Interviewer: The target is a phasin protein from Hyphomicrobiales, with this sequence: MIKSFEEISKTNKEVMDSSLKSYASLTKGMQTIAAEATDFSKSQYETGTAAFEKLTATKSVEKAMEVQTEYAKSAYEAMVAQATKMSELYMNVAKEAFQPFEAFVPAAATPAAKTTK

The starting minibinder is: SGRRYRRMERLARKAIDRLRELGEEDGDYEGASFAIDSVIALFNAEAPGVLALDADDDAANNN

Here is the predicted structure of the unmutated complex.
Amino acid sequence: MIKSFEEISKTNKEVMDSSLKSYASLTKGMQTIAAEATDFSKSQYETGTAAFEKLTATKSVEKAMEVQTEYAKSAYEAMVAQATKMSELYMNVAKEAFQPFEAFVPAAATPAAKTTK
Amino acid sequence: SGRRYRRMERLARKAIDRLRELGEEDGDYEGASFAIDSVIALFNAEAPGVLALDADDDAANNN
């Protein structure tokens, strides 16, 4: 009876420990994602204000169009890079949040193995 | 956040005013109108739904 109770208590502790580790990983991952989004917003604000400042000092409509074209291209490239980076962060957060449960799941059911194709 | 976009809005409006001056000086009102519309689109992309430039500044003043 005591041995059976200890086995049940140990199993429940292992499940609880895995859930707490998963929750901690998810919380840290979300904080990382939020920090990255904040850094990107600050960078875009600085780049955008610099572009508008250049426009206030332009001497022709043609030069203004060149400034806007360069900014739009640079902003597009930054947004693509950020989208790629954020996608990788979301995937890594999901993997780390699931990692504490891998011991309870057969390898054929592992989500990473299903999503790599 | 709001304080940051308010400064960006001032710069965008100042850029629009400069573009209007250039359109008058260069005699290129269509080019200036394109540039102004582009400034508005760029600002709204950077600050979606937080601060919107007043669209009537461009159409009413130039027509």
């Amino acid at each position: 009876m005591i041995k059976s109770f200890e086995e049940i208590s140990k199993t429940n502790k292992e499940v609880m420990d895995s859930s707490l580790k998963s929750y901690a990983s998810l919380t840290k991952g979300m904080q990382t994602i939020a920090a990255e989004a904040t850094d990107f917003s600050k960078s875009q604000y600085e780049t955008g204000t610099a572009a508008f400042e250049k426009l206030t000092a332009t001497k022709s409509v043609e030069k203004a169009m060149e400034v806007q074209t360069e900014y739009a291209k640079s902003a597009y490239e930054a947004m693509v890079a950020q989208a790629t980076k954020m996608s990788e962060l979301y995937m890594n957060v999901a993997k780390e949040a699931f990692q504490p449960f891998e011991a309870f799941v057969p390898a054929a059911a592992t989500p990473a193995a299903k999503t790599t194709k | 956040s709001g304080r940051r976009y308010r400064r960006m809005e001032r710069l965008a409006r100042k850029a629009i005013d400069r573009l209007r001056e250039l359109g008058e000086e260069d005699g290129d009102y269509e080019g200036a109108s394109f540039a102004i519309d582009s400034v508005i689109a760029l600002f709204n992309a950077e600050a979606p739904g937080v601060l919107a430039l007043d669209a009537d500044d461009d159409a009413a003043n130039n027509n």

All structures and binding outcomes here are computed predictions, and none has been measured experimentally.

What does S38V do in the binder's second helix?

Designer: It is predicted to strengthen binding greatly. Serine only grazes target Q68, whereas the branched, nonpolar valine rests against it. Farther along the helix, binder V50 gains contact with target Y45, and binder L53 with target S41 and K42, although binder M8 loses target G48. Valine may help seat the whole helix. This mutant becomes the working design.

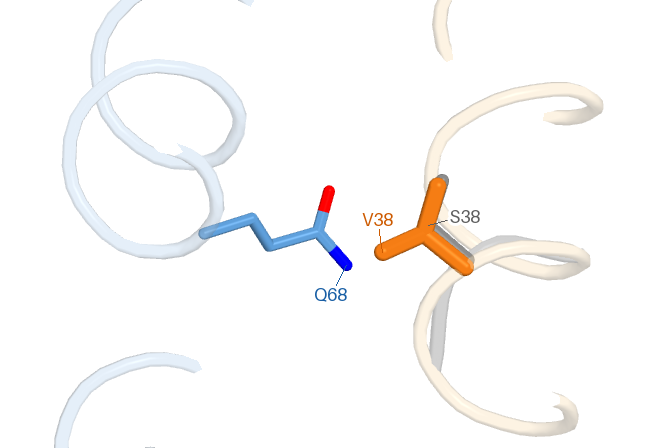
S38V beside target Q68, with the old side chain in gray, the new one in orange and target residues in blue. Throughout, dashed lines are the polar contacts of just the one model drawn; the description keeps to bonds found in a majority of the models.

Interviewer: How does L22Y fare, in the first helix?

Designer: Computed binding goes down sharply. Leucine lies against the target loop at T58, K59 and S60. With tyrosine, the binder cannot be placed reliably, so there are no new contacts to inspect. The ring may be too bulky for this spot.

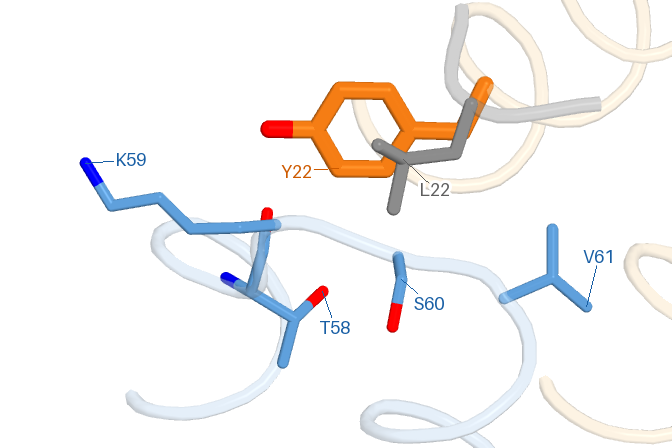
L22Y laid onto the earlier design's pose, with target T58, K59, S60 and V61.

Interviewer: And R18A, one turn earlier?

Designer: That is predicted to be very harmful. Arginine leans on target T56 and hydrogen bonds to the backbone of target T58. Alanine has neither the reach nor a side-chain donor, which may be why the mutant has no dependable bound arrangement.

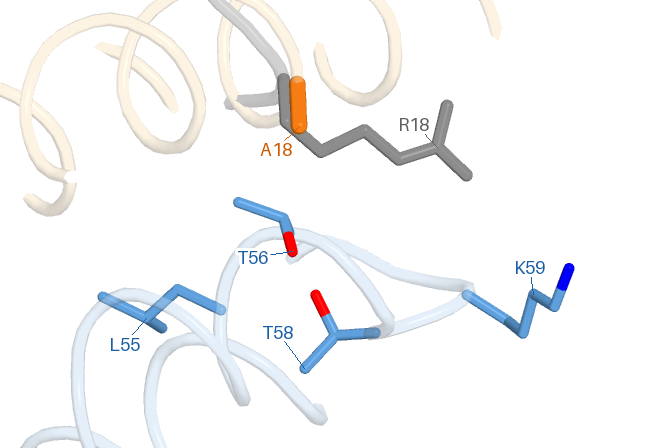
R18A with target L55, T56, T58 and K59.

Interviewer: What about G49L in the second helix?

Designer: Predicted binding is essentially unchanged. Glycine sits at the fringe of target S41, and even leucine only brushes target S41 and Q44, while binder M8 loses target Y45. The position seems too peripheral for the added bulk to matter, and glycine stays.

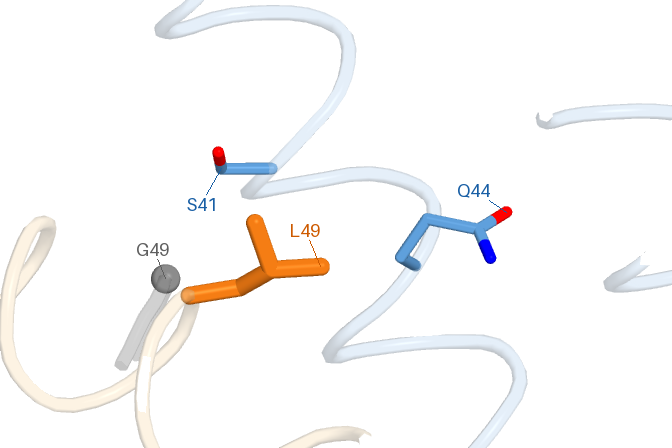
G49L with target S41 and Q44.

Interviewer: Back at binder position 38, what does V38Y do?

Designer: It is predicted to weaken binding. Tyrosine keeps valine's contact with target Q68 and reaches target Y71. Binder R7 also gains a salt bridge to target E53, and binder D26 and D28 settle against target V61. However, binder E46 loses its hydrogen bond to target Y71, and binder V50 and L53 part from target Y45 and S41, respectively. The large ring may unseat the far end of the second helix, so valine is kept.

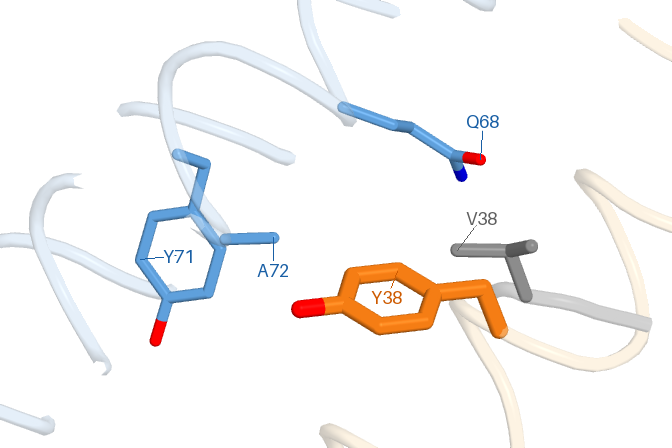
V38Y with target Q68, Y71 and A72.

Interviewer: What happens with L22Q?

Designer: Predicted binding is greatly reduced. Leucine's fit against target T58, K59 and S60 gives way to an uncertain placement of the binder. Glutamine is nearer to leucine in size than tyrosine is, but it is polar. Together, these mutants suggest that the loop favors both moderate size and a nonpolar surface.

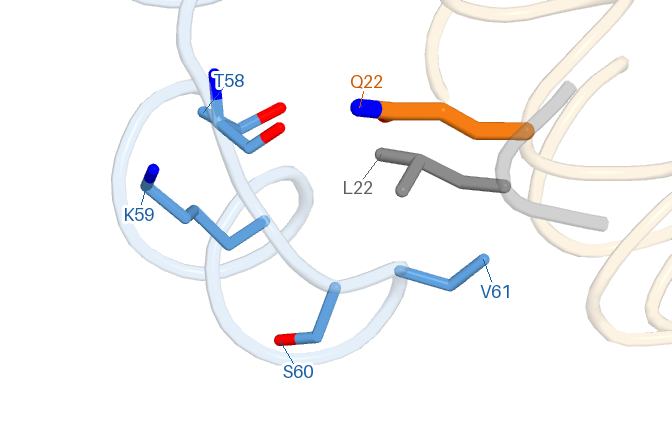
L22Q superimposed on the earlier design's pose, with target T58, K59, S60 and V61.

Interviewer: How does R18L compare with the working design?

Designer: It is predicted to weaken binding severely, and no trustworthy complex emerges. Leucine could in principle mimic the arginine stem against target T56, but its side chain cannot hydrogen bond to the backbone of target T58. Taken with alanine, this suggests that length and a polar tip matter here.

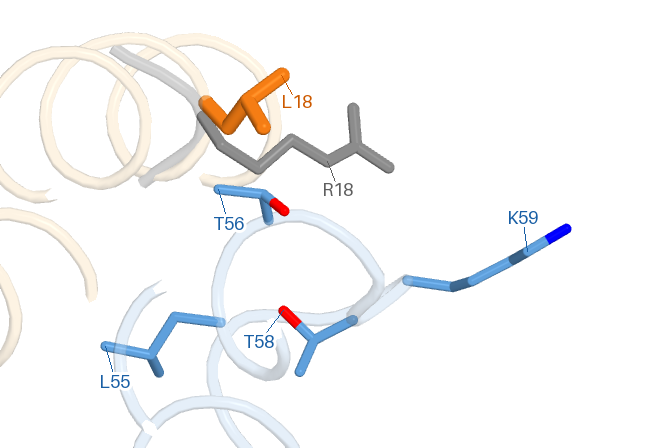
R18L with target L55, T56, T58 and K59.

Interviewer: What is the outcome for F34W, in the second helix?

Designer: Computed binding goes down a long way. Tryptophan presses against target M65, which phenylalanine only skims, and binder M8 regains target G48. Yet binder V50 loses target Y45, and binder L53 loses target S41 and K42. Accommodating the larger ring at one end of the helix may cost the contacts at the other.

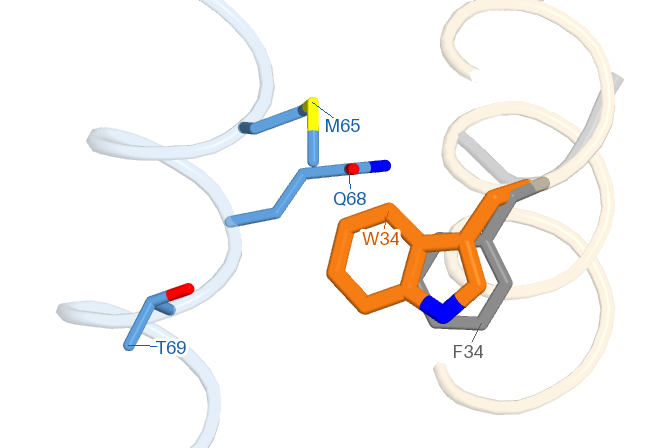
F34W with target M65, Q68 and T69.

Interviewer: And L42Q, in the middle of that helix?

Designer: Predicted binding is improved. Glutamine preserves leucine's packing against target F52 and Y71 and adds a hydrogen bond to the backbone of target G48. Glycine leaves its backbone relatively accessible, which plausibly suits an amide reaching in. Binder M8 loses target Y45 and binder F43 loses target F52, but the trade appears favorable. The working design now carries S38V/L42Q.

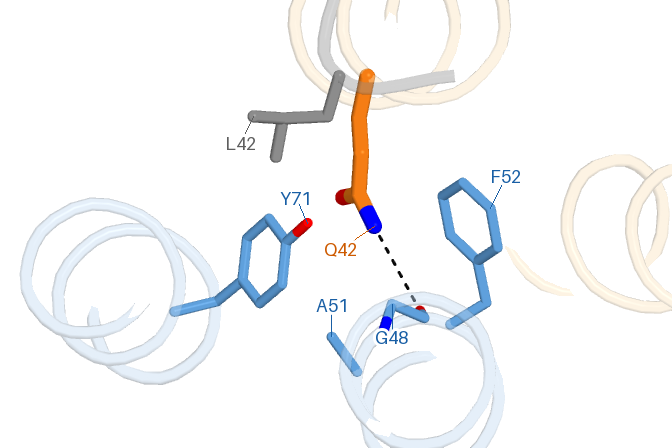
L42Q with target G48, A51, F52 and Y71.

Interviewer: What does R4F do, near the start of the first helix?

Designer: It is predicted to be harmless, with no clear gain. Both side chains lie against target Y45, and binder L53 picks up a contact with that tyrosine too. An arginine stem and an aromatic ring apparently serve about equally well, so arginine remains.

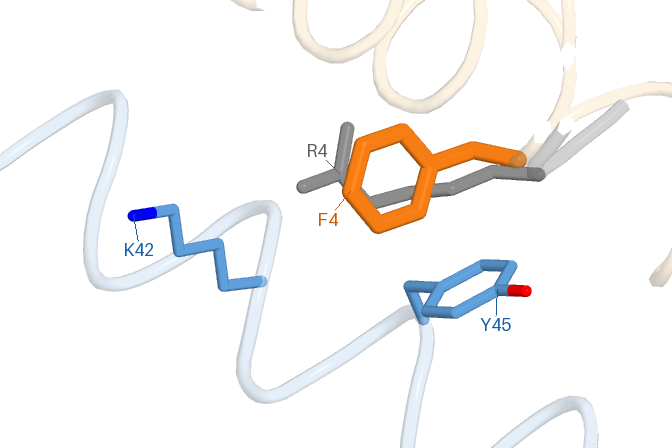
R4F with target K42 and Y45.

Interviewer: What about D26Q, at the other end of that helix?

Designer: Computed binding holds about level. Glutamine keeps aspartate's hydrogen bond to the backbone of target V61 and adds packing against target S60 and V61, while binder L22 loses target T58. These changes along the loop may offset each other. The replacement is not carried forward.

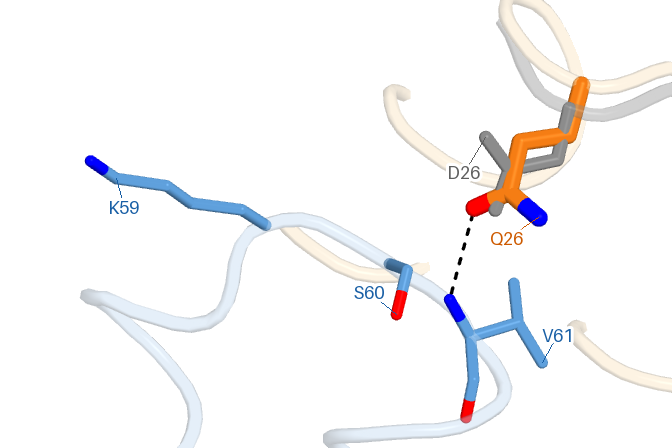
D26Q with target K59, S60 and V61.

Interviewer: How does F34Y turn out?

Designer: It is predicted to be harmful. In the current working design, phenylalanine rests against target M65, and tyrosine does the same, so the contacts do not explain the difference. Phenylalanine is preferred over both larger aromatics and stays.

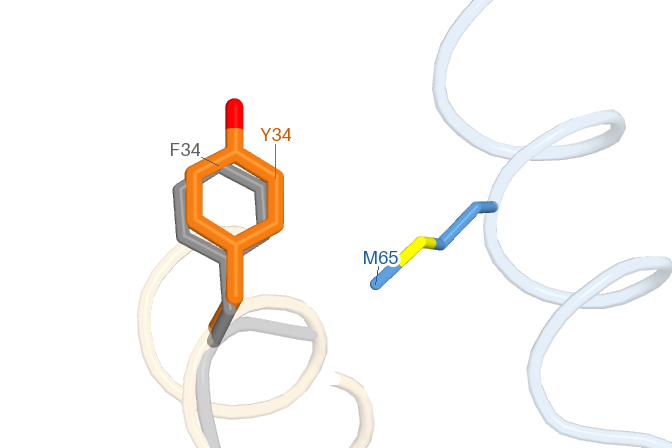
F34Y with target M65.

Interviewer: And next door, A35L?

Designer: Predicted binding is reduced. Alanine's backbone hydrogen bonds to target Q68, and leucine exchanges that bond for packing against target A64, M65 and Q68. The first helix gains some contacts with target Y45 and F52, but binder R7 loses its hydrogen bonds to target Y45 and T49, and binder Q42 loses its bond to target G48. Extra bulk here may alter how both helices sit.

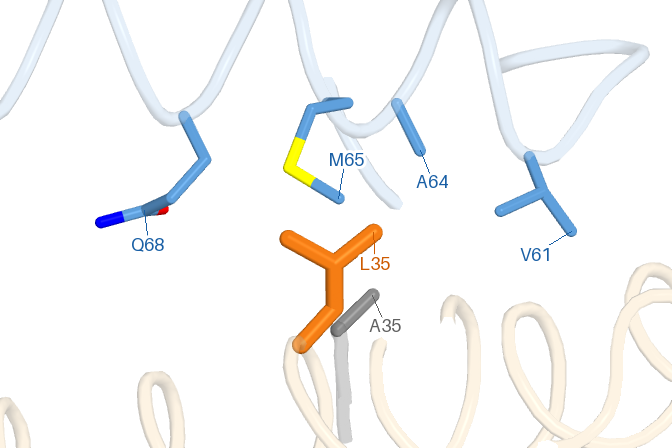
A35L with target V61, A64, M65 and Q68.

Interviewer: What does A35I give?

Designer: Computed binding goes down here too. Isoleucine meets target A64, M65 and Q68, and the same hydrogen bonds vanish from binder positions 7, 35 and 42. New contacts, including binder K14 with target T56 and binder D26 with target S60, do not compensate. Since differently branched side chains behave alike, size is the likelier problem.

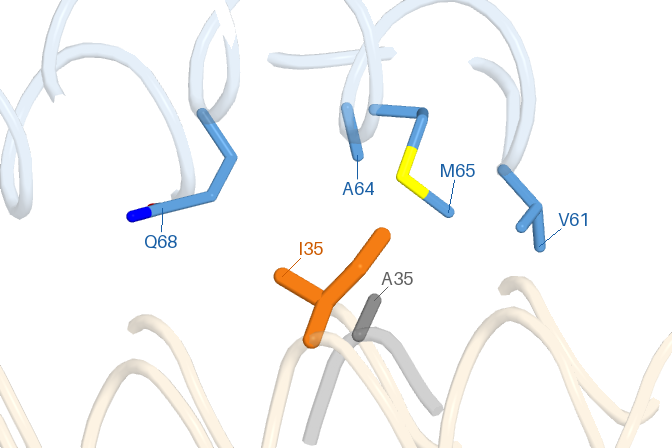
A35I with target V61, A64, M65 and Q68.

Interviewer: How about E46L, farther down the second helix?

Designer: Predicted binding stays about the same. Glutamate's hydrogen bond to target Y71 is replaced by leucine packing against target Q44, G48 and F52. Binder M8 gains target Y45, and binder D26 and D28 gain packing with target V61. Binder Q42 loses its bond to target G48, so that bond seems dispensable when other contacts make up for it. Glutamate is retained.

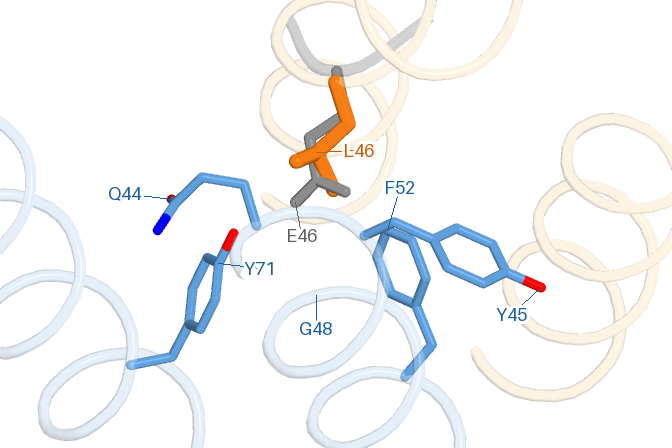
E46L with target Q44, Y45, G48, F52 and Y71.

Interviewer: What happens a turn later, with V50A?

Designer: The replacement is predicted to be harmless. Alanine still reaches target Y45 as valine does, and that tyrosine gains a contact with binder M8 and a hydrogen bond to the backbone of binder R4. Valine's extra bulk seems unnecessary, but without a clear gain the working design keeps it.

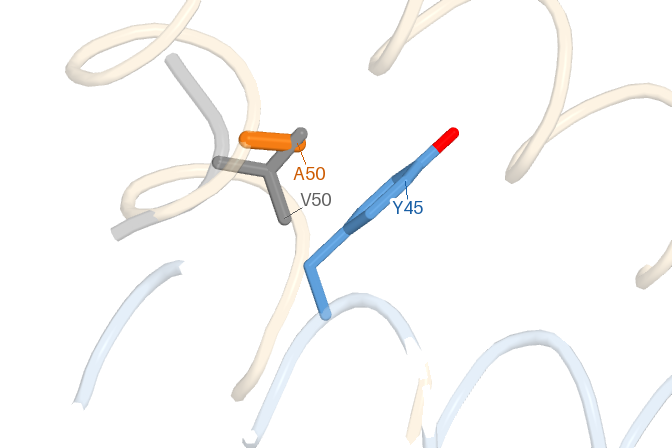
V50A with target Y45.

Interviewer: And G31L, early in the second helix?

Designer: Computed binding hardly moves. Glycine makes only glancing contact with target V61 and M65, while leucine nestles against both nonpolar side chains. Meanwhile, binder D26 loses its hydrogen bond to the backbone of target V61, which may cancel the benefit. Glycine stays.

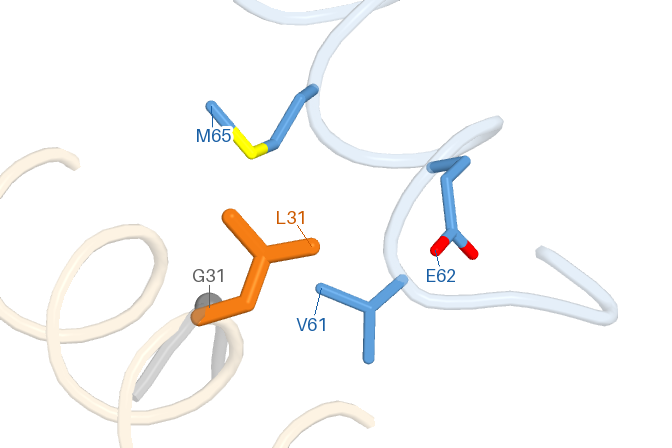
G31L with target V61, E62 and M65.

Interviewer: What is the effect of A35N?

Designer: It is predicted to weaken binding greatly. The backbone hydrogen bond to target Q68 disappears, asparagine finds no lasting partner on the target, and the binder shifts. Binder L11 loses target E53, and binder Q42 loses its bond to target G48. Asparagine adds bulk without the nonpolar packing of leucine or isoleucine, which could explain the larger penalty.

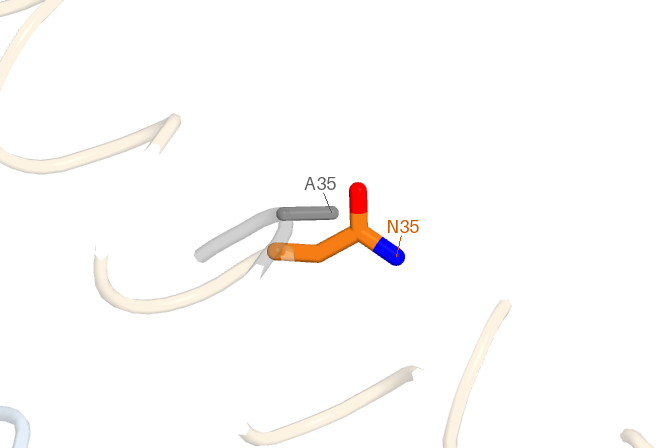
A35N with the old binder laid onto the new pose and no target residue near enough to draw.

Interviewer: What does L53R do, toward the end of the second helix?

Designer: Predicted binding is reduced. Leucine lies against target S41 and K42, whereas arginine holds no consistent contact, perhaps because the target lysine repels its positive charge. Binder R7 loses its hydrogen bonds to target Y45 and T49, and binder V50 loses target Y45, although binder M8 and F43 regain target Y45 and F52, respectively. Leucine is kept.

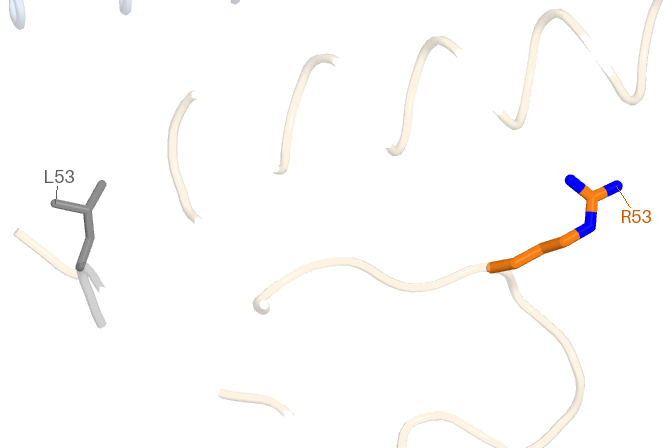
L53R with the old binder superimposed on the new pose and no target residue close enough to show.

Interviewer: Which design ranks best overall?

Designer: The S38V/L42Q mutant, whose predicted binding is greatly improved over the start and whose interface is modelled with confidence. Its sequence is: SGRRYRRMERLARKAIDRLRELGEEDGDYEGASFAIDVVIAQFNAEAPGVLALDADDDAANNN

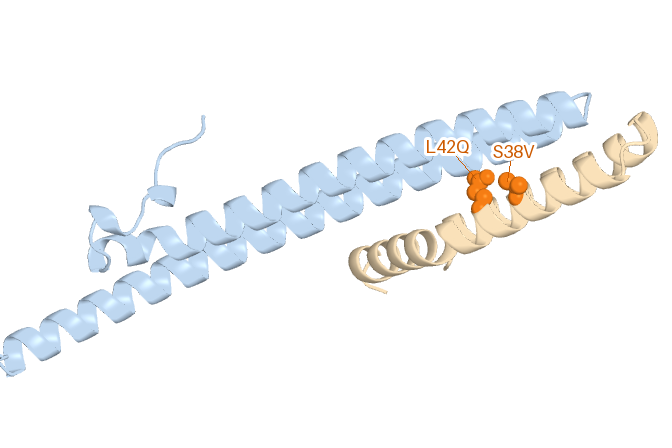
The whole final complex, with the target in pale blue, the binder in pale orange and the changed side chains, V38 and Q42, as orange spheres.

Interviewer: What does this target want from a binder?

Designer: On the first helix, the predictions favor a long hydrogen bond donor, binder R18, at target T56 and T58, and a medium-sized nonpolar residue, binder L22, against the target loop from T58 to S60. Binder M8, A12 and V39 cover target F52, though no replacement tests them.

On the second helix, they favor phenylalanine at binder position 34 beside target M65, a small alanine at 35, and a compact valine at 38 against target Q68. At binder position 42, they prefer a glutamine that touches target F52 and Y71 while bonding to the backbone of target G48. At binder position 53, they prefer leucine to arginine beside target S41 and K42. Binder positions 4, 26, 31, 46, 49 and 50 each tolerate the replacement tried.

The predictions argue against short nonpolar residues at binder position 18, tyrosine or glutamine at 22, and further bulk at 34, 35 or 38. Larger side chains in that part of the second helix often gain local packing while contacts elsewhere are lost, so each replacement is best judged across the whole modelled interface.